# Design review: a minibinder against the Hpt domain-containing protein from Pseudomonas viridiflava

Target sequence: MPVIHLDQSVLATLQEVMEDEYSTLLEVFLQDSEARIVRIRHLMAQLPVDLLEVSMTAHSFKGSCSNMGALRLVELCRELEDRTREQQVQDLAQLLTCV

Starting minibinder sequence: MEELFRELARLKAEDGSLAFYDVLLSRLWRLKERARAAGGSRPLRAELERGKRVARASLRNLGDEYPRDSPAYQVVRRIVEEIVA

The two are predicted to dock like this:
């Protein structure tokens, strides 16, 4: 079992206040998340890797994931941000497979 | 309030990541309008208070994406201030 859990209170509150618009909110989040993941993978494929741009994208993605209580994604984004900020590129490809 | 959502929509056209906030805050504003029209319905007031917490959290999380002096942050902040007032 993963140690990191989804924030069920955030999800339940969103479903309550959004009602029938929750699926629209979820679709918007998923589309935005896919675009950010594609961008991060694109940046990581460049030579040399633009570590600053990856870190900035991960930081922004972390904020977006927090809105939906996606705690596992928040932790992955934080780790990616920290490693690219400290110029530690080891295992970055492995970290991306966890997204 | 119409002017604030018009500005958010304008910024969204150039920055698709703002679509989340447009959908969320538009719904929360309609919730506040319903709660005021209902004349103090107890279940609707409770739902509004939970919506206010969501609005505050979304502004906090937006700060991870946008500088506090950016147009996107300022528009969303003003909308959130109206929702939570």
């Amino acid at each position: 079992m993963p140690v990191i859990h989804l924030d069920q209170s955030v999800l339940a509150t969103l479903q309550e206040v959004m009602e029938d618009e929750y699926s629209t909110l979820l679709e918007v989040f998923l589309q935005d998340s896919e675009a950010r993941i594609v961008r991060i993978r694109h940046l990581m494929a460049q030579l040399p890797v633009d570590l600053l741009e990856v870190s900035m994208t991960a930081h922004s993605f972390k904020g977006s994931c927090s809105n939906m209580g996606a705690l596992r994604l928040v932790e992955l984004c934080r780790e990616l941000e920290d490693r690219t900020r400290e110029q530690q590129v080891q295992d970055l490809a492995q970290l991306l497979t966890c997204v | 309030m119409e002017e604030l959502f018009r500005e958010l929509a304008r910024l969204k056209a150039e920055d698709g990541s703002l679509a989340f906030y447009d959908v969320l805050l538009s719904r929360l504003w309609r919730l506040k309008e319903r709660a005021r029209a209902a004349g103090g319905s107890r279940p609707l007031r409770a739902e509004l208070e939970r919506g206010k917490r969501v609005a505050r959290a979304s502004l906090r999380n937006l700060g991870d994406e946008y500088p506090r002096d950016s147009p996107a942050y300022q528009v969303v902040r003003r909308i959130v201030e109206e929702i939570v007032a």

Every structure and every effect described here was computed by a model, and none has been tested at the bench.

## The middle of helix 2

The first candidate put arginine in place of Leu24 and phenylalanine in place of Leu28, and it was predicted to be a large regression from the parent, here the starting design. In the parent, binder Leu24 packed on the target's Leu25, and Leu28 on its Val17. The model could not place either new side chain reliably, so the contacts explain little. A charged arginine probably suits a greasy spot like Leu24's poorly.

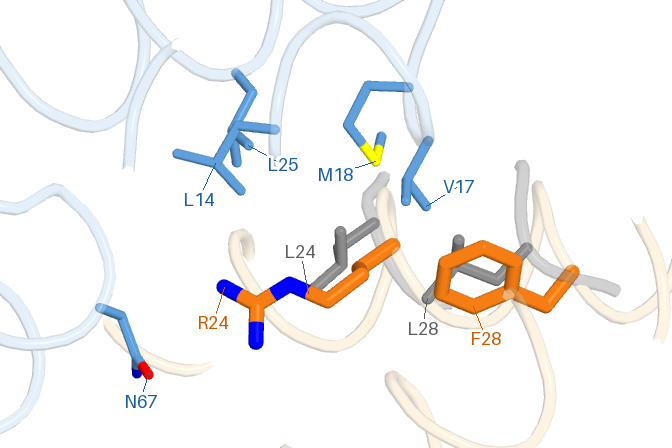
Arginine in place of Leu24 and phenylalanine in place of Leu28 (old side chains gray, new orange), near target residues Val17, Met18 and Leu25 (blue). Dashes in these pictures mark polar contacts in a single prediction; a bond that most other predictions lack is treated as absent in the text.

## Helix 3, from the target's glutamates to Arg36

Leucine in place of Glu47 together with arginine in place of Glu65 was predicted to leave binding about unchanged, so the parent stayed as it was. Glu47 had sat near target Glu16 and Glu19, like charge facing like; Leu47 packed on Glu16 and Val17 instead. Glu65 had formed a salt bridge with target Arg36, whereas Arg65 faced it with matching charge, though it kept its hydrogen bond to Ser60. Relief at one end may have offset strain at the other, but the pair was not separated.

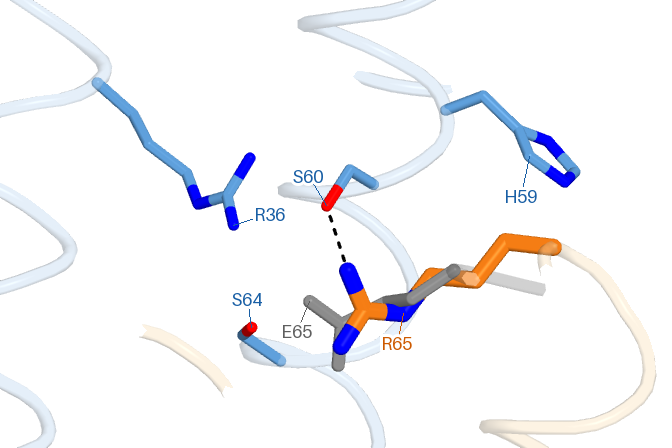
Arginine in place of Glu65, near target residues Arg36, His59, Ser60 and Ser64.

## Position 20 and the pocket around Leu25 and Met68

The next candidate carried methionine in place of Phe20 and proline in place of Arg34, and the predictions placed it below the parent. Phe20 had packed on the target's Leu25, Phe29, Asn67 and Met68. Met20 kept most of that but exchanged Phe29 for Ser64. Arg34 had only grazed Glu19, and Pro34 touched nothing steadily. Losing an aromatic ring may have hurt, as may a proline within a helix.

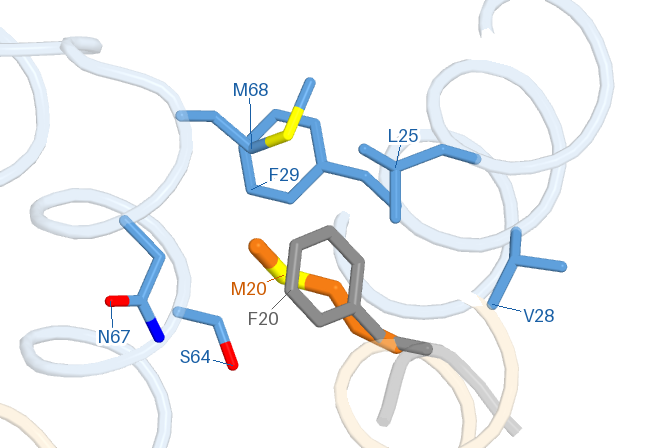
Methionine in place of Phe20, near target residues Leu25, Phe29, Ser64, Asn67 and Met68.

Then came tryptophan in place of Phe20 with phenylalanine in place of Asp64. The thing to know about this pair is that it was predicted to strengthen the interaction, and it became the new parent. Trp20 kept all of Phe20's contacts and added the target's Val28. At position 64, aspartate had packed only on Gly63; Phe64 packed on His59, Lys62 and Gly63. Larger aromatic surfaces at both places plausibly helped, though neither change was tried alone.

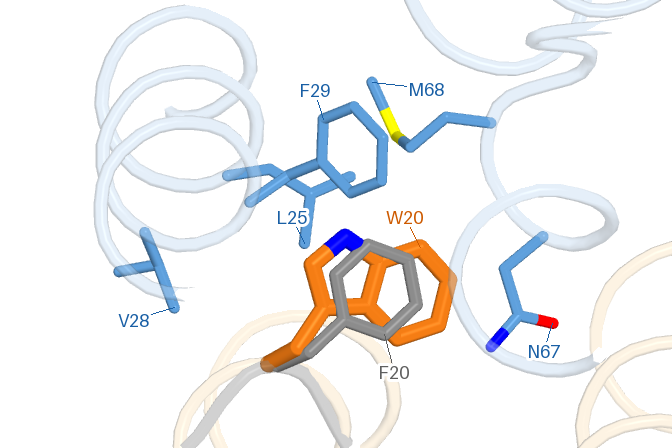
Tryptophan in place of Phe20, near target residues Leu25, Val28, Phe29, Asn67 and Met68.

## Charged and polar positions on both helices

Relative to the parent, aspartate in place of Arg34 and arginine in place of Asn61 seemed, in the model, to disfavor complex formation strongly. Arg34 had by now formed a salt bridge with target Glu19, which Asp34 could not replace. Asn61 had hydrogen-bonded to target Asn67. Arg61 bonded to Ser64 instead and came close to Arg36, a likely charge penalty. The parent was kept.

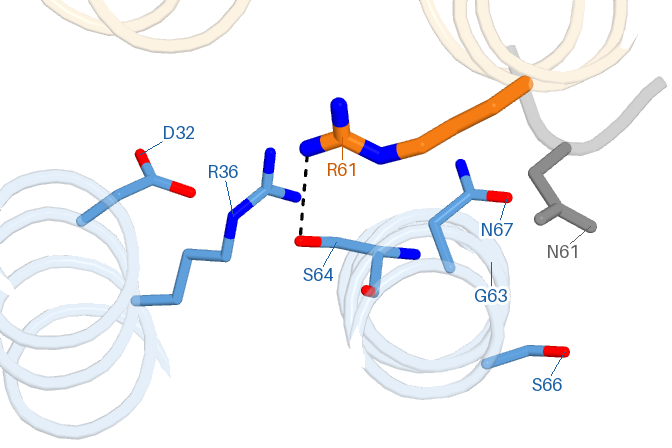
Arginine in place of Asn61, near target residues Arg36, Gly63, Ser64 and Asn67.

Arginine in place of Glu47 and threonine in place of Ala57 made the next candidate, a predicted improvement on the parent that was carried forward. Arg47 formed a salt bridge with the target's Glu19 and packed on Glu16 and Val17, where Glu47 had faced two like charges. Residue 57 only grazed Asn67 before and after. Reversing the charge at 47 is therefore the likelier source of the gain, though the pair was not split.

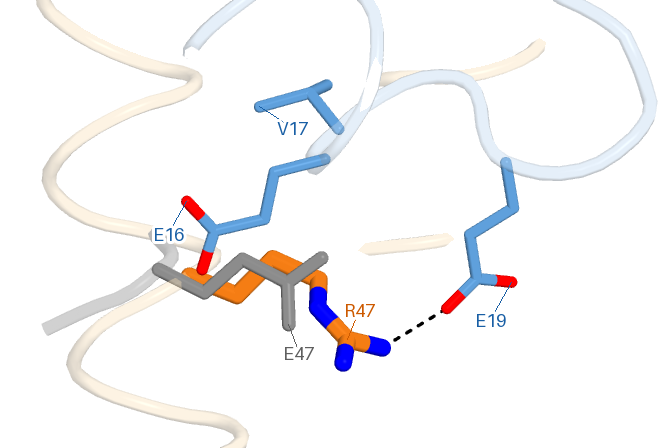
Arginine in place of Glu47, near target residues Glu16, Val17 and Glu19.

## The aromatic pair, Trp20 and Phe64, with their neighbors

Lysine in place of Trp20 and tyrosine in place of Phe64 were predicted to weaken binding greatly, and the parent stood. Lys20 gave up the packing on Leu25, Val28, Phe29, Asn67 and Met68 for a salt bridge with target Asp32, while coming near the like-charged Arg36. Tyr64 kept every contact of Phe64, including the hydrogen bond from its backbone to His59. The contacts thus point to position 20, where one charge pair probably could not repay the lost hydrophobic packing.

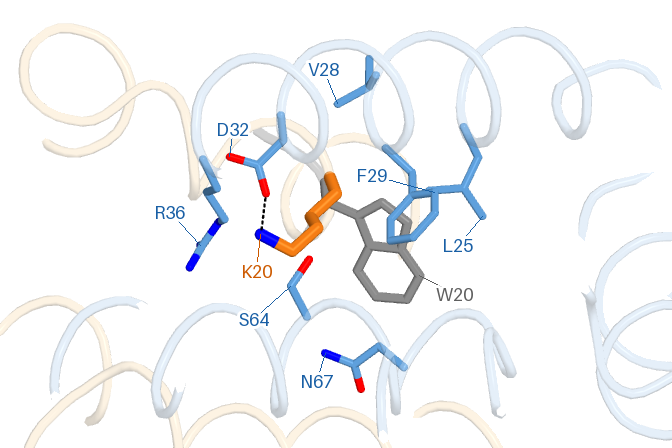
Lysine in place of Trp20, near target residues Leu25, Phe29, Asp32, Arg36 and Ser64.

Histidine in place of Tyr21 and phenylalanine in place of Val23 followed, and the computed ranking put this candidate below the parent. Tyr21 had hydrogen-bonded to target Asn67; His21 only grazed it. Phe23 reached further than valine, adding Met18 and Glu21 to Thr24 and Leu25. Yet the neighboring Arg27 lost its salt bridge with Glu19 and its hydrogen bond to the backbone of Val17. The bulkier ring may have disturbed these neighbors.

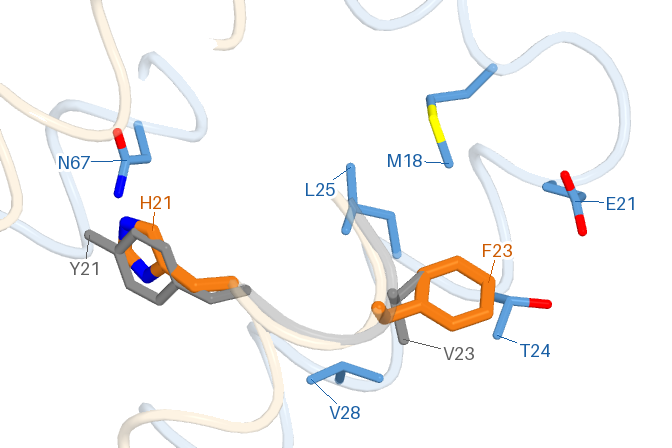
Histidine in place of Tyr21 and phenylalanine in place of Val23, near target residues Met18, Glu21, Leu25 and Asn67.

The next candidate had alanine in place of Leu24 and leucine in place of Phe64. The thing to know about it is that it was predicted to weaken the interaction, so it was set aside. Ala24 still packed on target Leu25 and also met Met18, but it offers less surface than leucine. Leu64 kept Gly63 and the backbone hydrogen bond to His59, but lost the packing on His59 and Lys62. Reduced hydrophobic surface at both positions is a reasonable explanation.

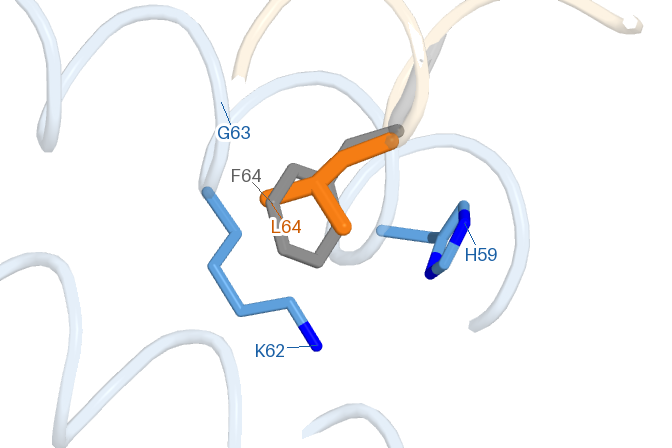
Leucine in place of Phe64, near target residues His59, Lys62 and Gly63.

## Around Asn67 and along helix 3

Relative to the parent, serine in place of Tyr21 and proline in place of Ser58 seemed, by prediction, to disfavor complex formation strongly. Ser21 had no steady contact, so the hydrogen bond to target Asn67 was gone, and Trp20 also stopped packing on that residue. Ser58 had merely grazed Asn67, so its contacts matter little, but proline often disrupts a helix. Either change could be responsible, and the parent remained.

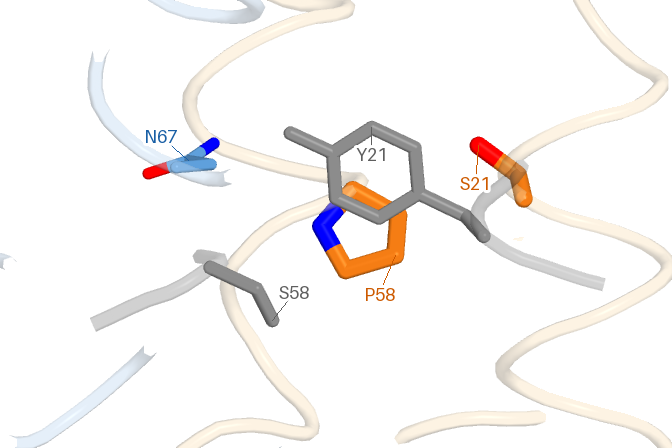
Serine in place of Tyr21 and proline in place of Ser58, near target residue Asn67.

Isoleucine in place of Val54 with serine in place of Phe64 was a predicted regression from the parent. Ile54 widened valine's contact with the target's Leu14 to include Thr13 and Val17. Ser64 kept the backbone hydrogen bond to His59 and some packing there, but lost Lys62 and Gly63. The small polar serine probably cost more than the added isoleucine contacts returned.

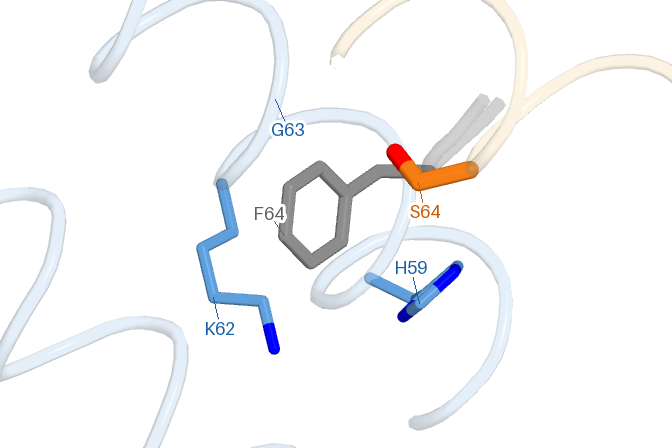
Serine in place of Phe64, near target residues His59, Lys62 and Gly63.

Phenylalanine in place of Trp20 and aspartate in place of Phe64 were predicted to weaken binding greatly, so neither was kept. These changes restored the starting residues at both positions. Phe20 no longer packed on the target's Val28 or Phe29, and Asp64 kept only its backbone hydrogen bond to His59. The result supports the value of the aromatic pair, but still as a pair.

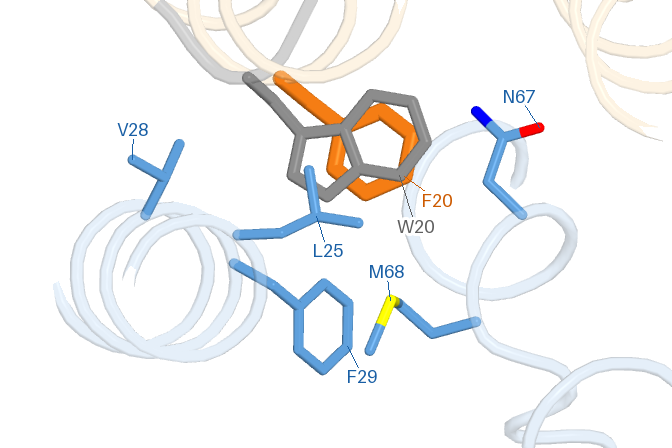
Phenylalanine in place of Trp20, near target residues Leu25, Val28, Phe29, Asn67 and Met68.

## Arg27 and the target's acidic stretch

With tyrosine in place of Arg27 and tryptophan in place of Arg50, the candidate was placed far below the parent by the predictions. Arg27 had paired with target Glu19 and hydrogen-bonded to the backbone of Val17, while Arg50 had paired with Glu16. Neither new side chain could be positioned with confidence. What is clear is that two positive charges facing acidic residues were removed.

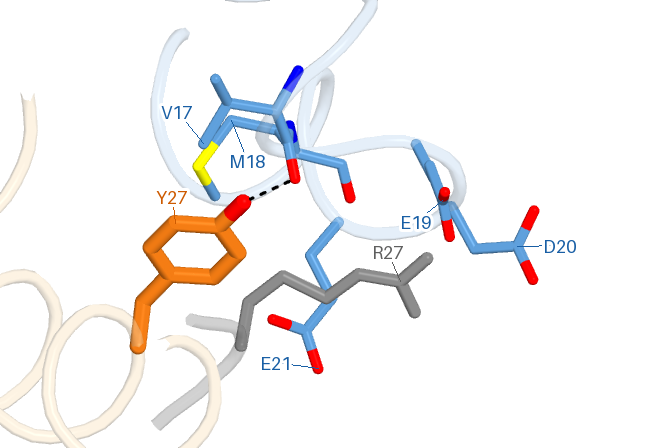
Tyrosine in place of Arg27, near target residues Val17, Met18, Glu19 and Glu21.

Next were phenylalanine in place of Leu28 and aspartate in place of Glu65. The thing to know about them is that together they were predicted to weaken the interaction greatly; the parent did not change. Phe28 still packed on target Val17, as leucine had. Asp65 held on to Ser60 but lost the salt bridge with Arg36, perhaps because its side chain is shorter. The contacts do not show how much each change cost.

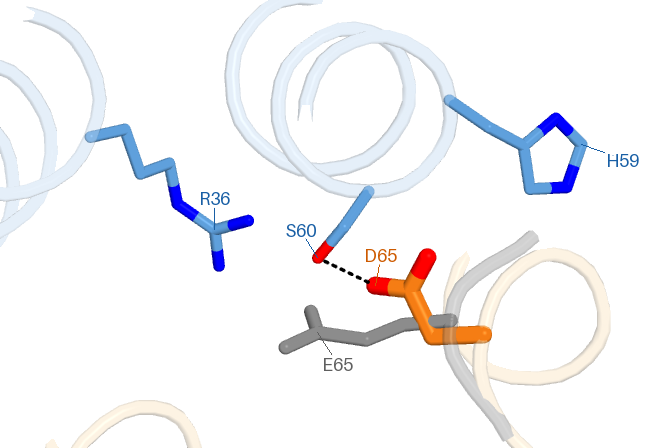
Aspartate in place of Glu65, near target residues Arg36, His59 and Ser60.

Relative to the parent, leucine in place of Arg27 and alanine in place of Val54 seemed, in the model, to disfavor complex formation strongly. Leu27 still packed on the target's Met18 and Glu21 but, being uncharged, could not keep the salt bridge with Glu19. Ala54 lost valine's packing on Leu14. Binder Arg30 also lost its salt bridge with Glu21. Lost charge pairing is a likely part of the cost, and the parent was retained.

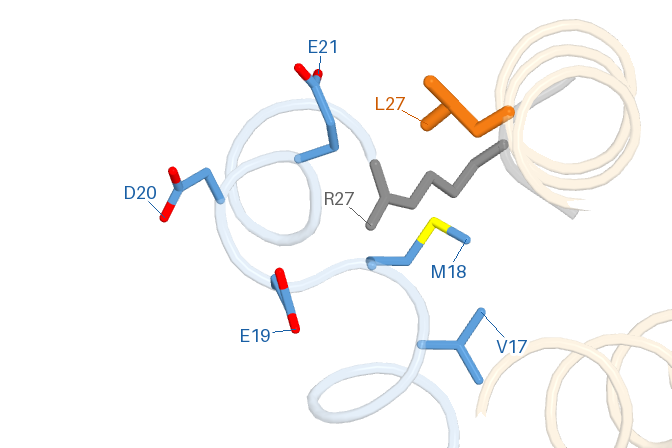
Leucine in place of Arg27, near target residues Val17, Met18, Glu19 and Glu21.

## The start of helix 2 and the Arg36 side

Arginine in place of Ser17 and asparagine in place of Ser41 gave a predicted improvement on the parent and were carried forward. Ser17 had only grazed target Asp32 and Arg36. Arg17 packed on Arg36 and hydrogen-bonded to Ser60, despite the like charge beside it. Residue 41, in a loop, had no steady contact either way. The longer side chain's reach may explain the gain, but the pair was not separated.

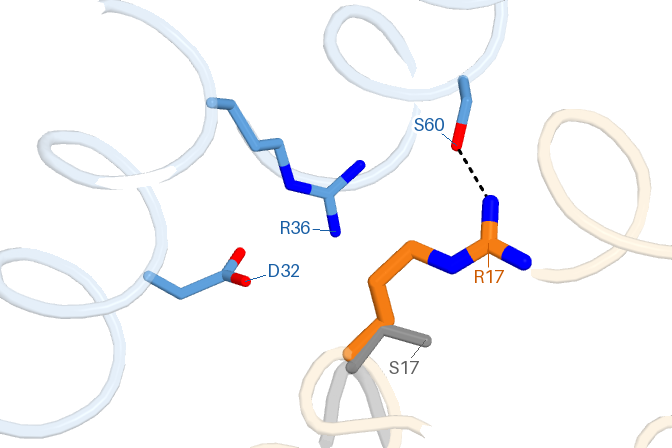
Arginine in place of Ser17, near target residues Asp32, Arg36 and Ser60.

Serine in place of Ala19 and lysine in place of Phe64 were predicted to weaken binding, and the parent held. Residue 19 grazed target Val28 in both versions. Lys64 still packed on His59 and Gly63 but lost Lys62, whose positive charge it shares. Replacing an aromatic ring with a charged chain is the likelier problem.

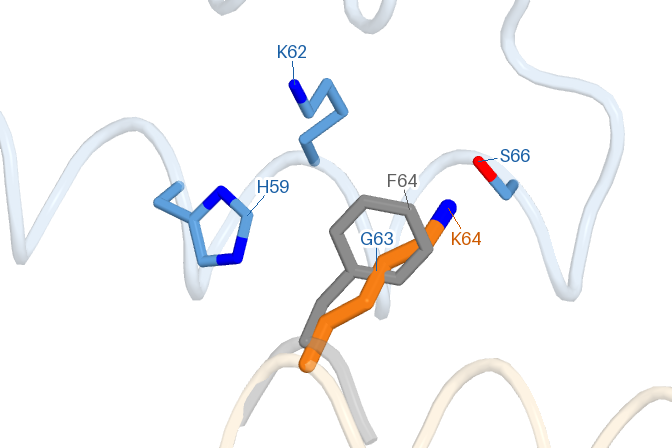
Lysine in place of Phe64, near target residues His59, Lys62 and Gly63.

The last candidate had isoleucine in place of Leu24 and tyrosine in place of Leu28, and the predictions placed it far below the parent. Ile24 packed on target Leu25 and gained Met18, while Tyr28 still packed on Val17. Contacts at the changed positions therefore do not explain the drop. Elsewhere, Arg17 lost its contacts with Arg36 and Ser60, which may be part of it.

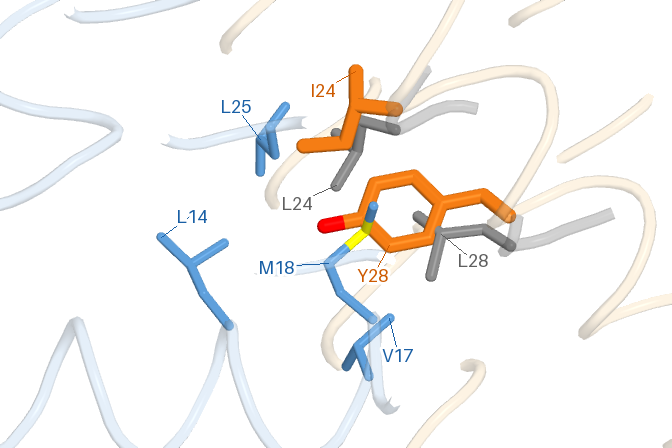
Isoleucine in place of Leu24 and tyrosine in place of Leu28, near target residues Val17, Met18 and Leu25.

## The best design and what this target wants

The best design was the parent standing at the end, predicted to be a large improvement on the start. It carries Arg17, Trp20, Asn41, Arg47, Thr57 and Phe64.

Final minibinder sequence: MEELFRELARLKAEDGRLAWYDVLLSRLWRLKERARAAGGNRPLRARLERGKRVARTSLRNLGFEYPRDSPAYQVVRRIVEEIVA

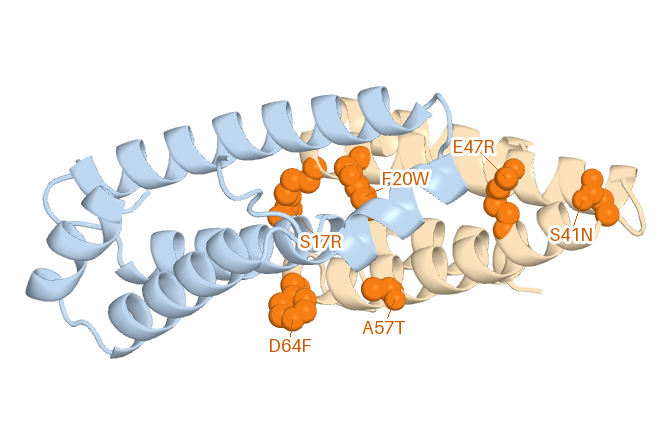
The whole final complex, with the target in pale blue, the binder in pale orange and the side chains that differ from the start as orange spheres.

The predictions favor a broad aromatic at position 20, packed against the target's Leu25, Phe29, Asn67 and Met68; candidates with methionine, lysine or phenylalanine there all fell below their parents. They also favor phenylalanine at 64, over His59, Lys62 and Gly63. Tyrosine, leucine, serine, aspartate and lysine all appeared in losing candidates, though always beside a second change.

Leucine is the best supported choice at 24 and 28, against Leu25 and Val17. Even similar hydrophobic replacements came with losses, for reasons the contacts leave partly open.

Facing Glu16, Glu19 and Glu21, the binder should present positive charge: Arg27, Arg30, Arg34, Arg47 and Arg50. Negative charge there is best avoided. Near Arg36, Glu65 offers a matching charge, and the shorter aspartate appeared in a much weaker candidate. Arginine at 65 came out level alongside another change, so that preference is less certain. Arg17 seems tolerated beside Arg36, perhaps through its bond to Ser60.

Tyr21 and Asn61 are worth keeping for their hydrogen bonds to Asn67, and proline is a risk within either helix. Since every candidate combined two changes, testing them singly would be the most informative next step.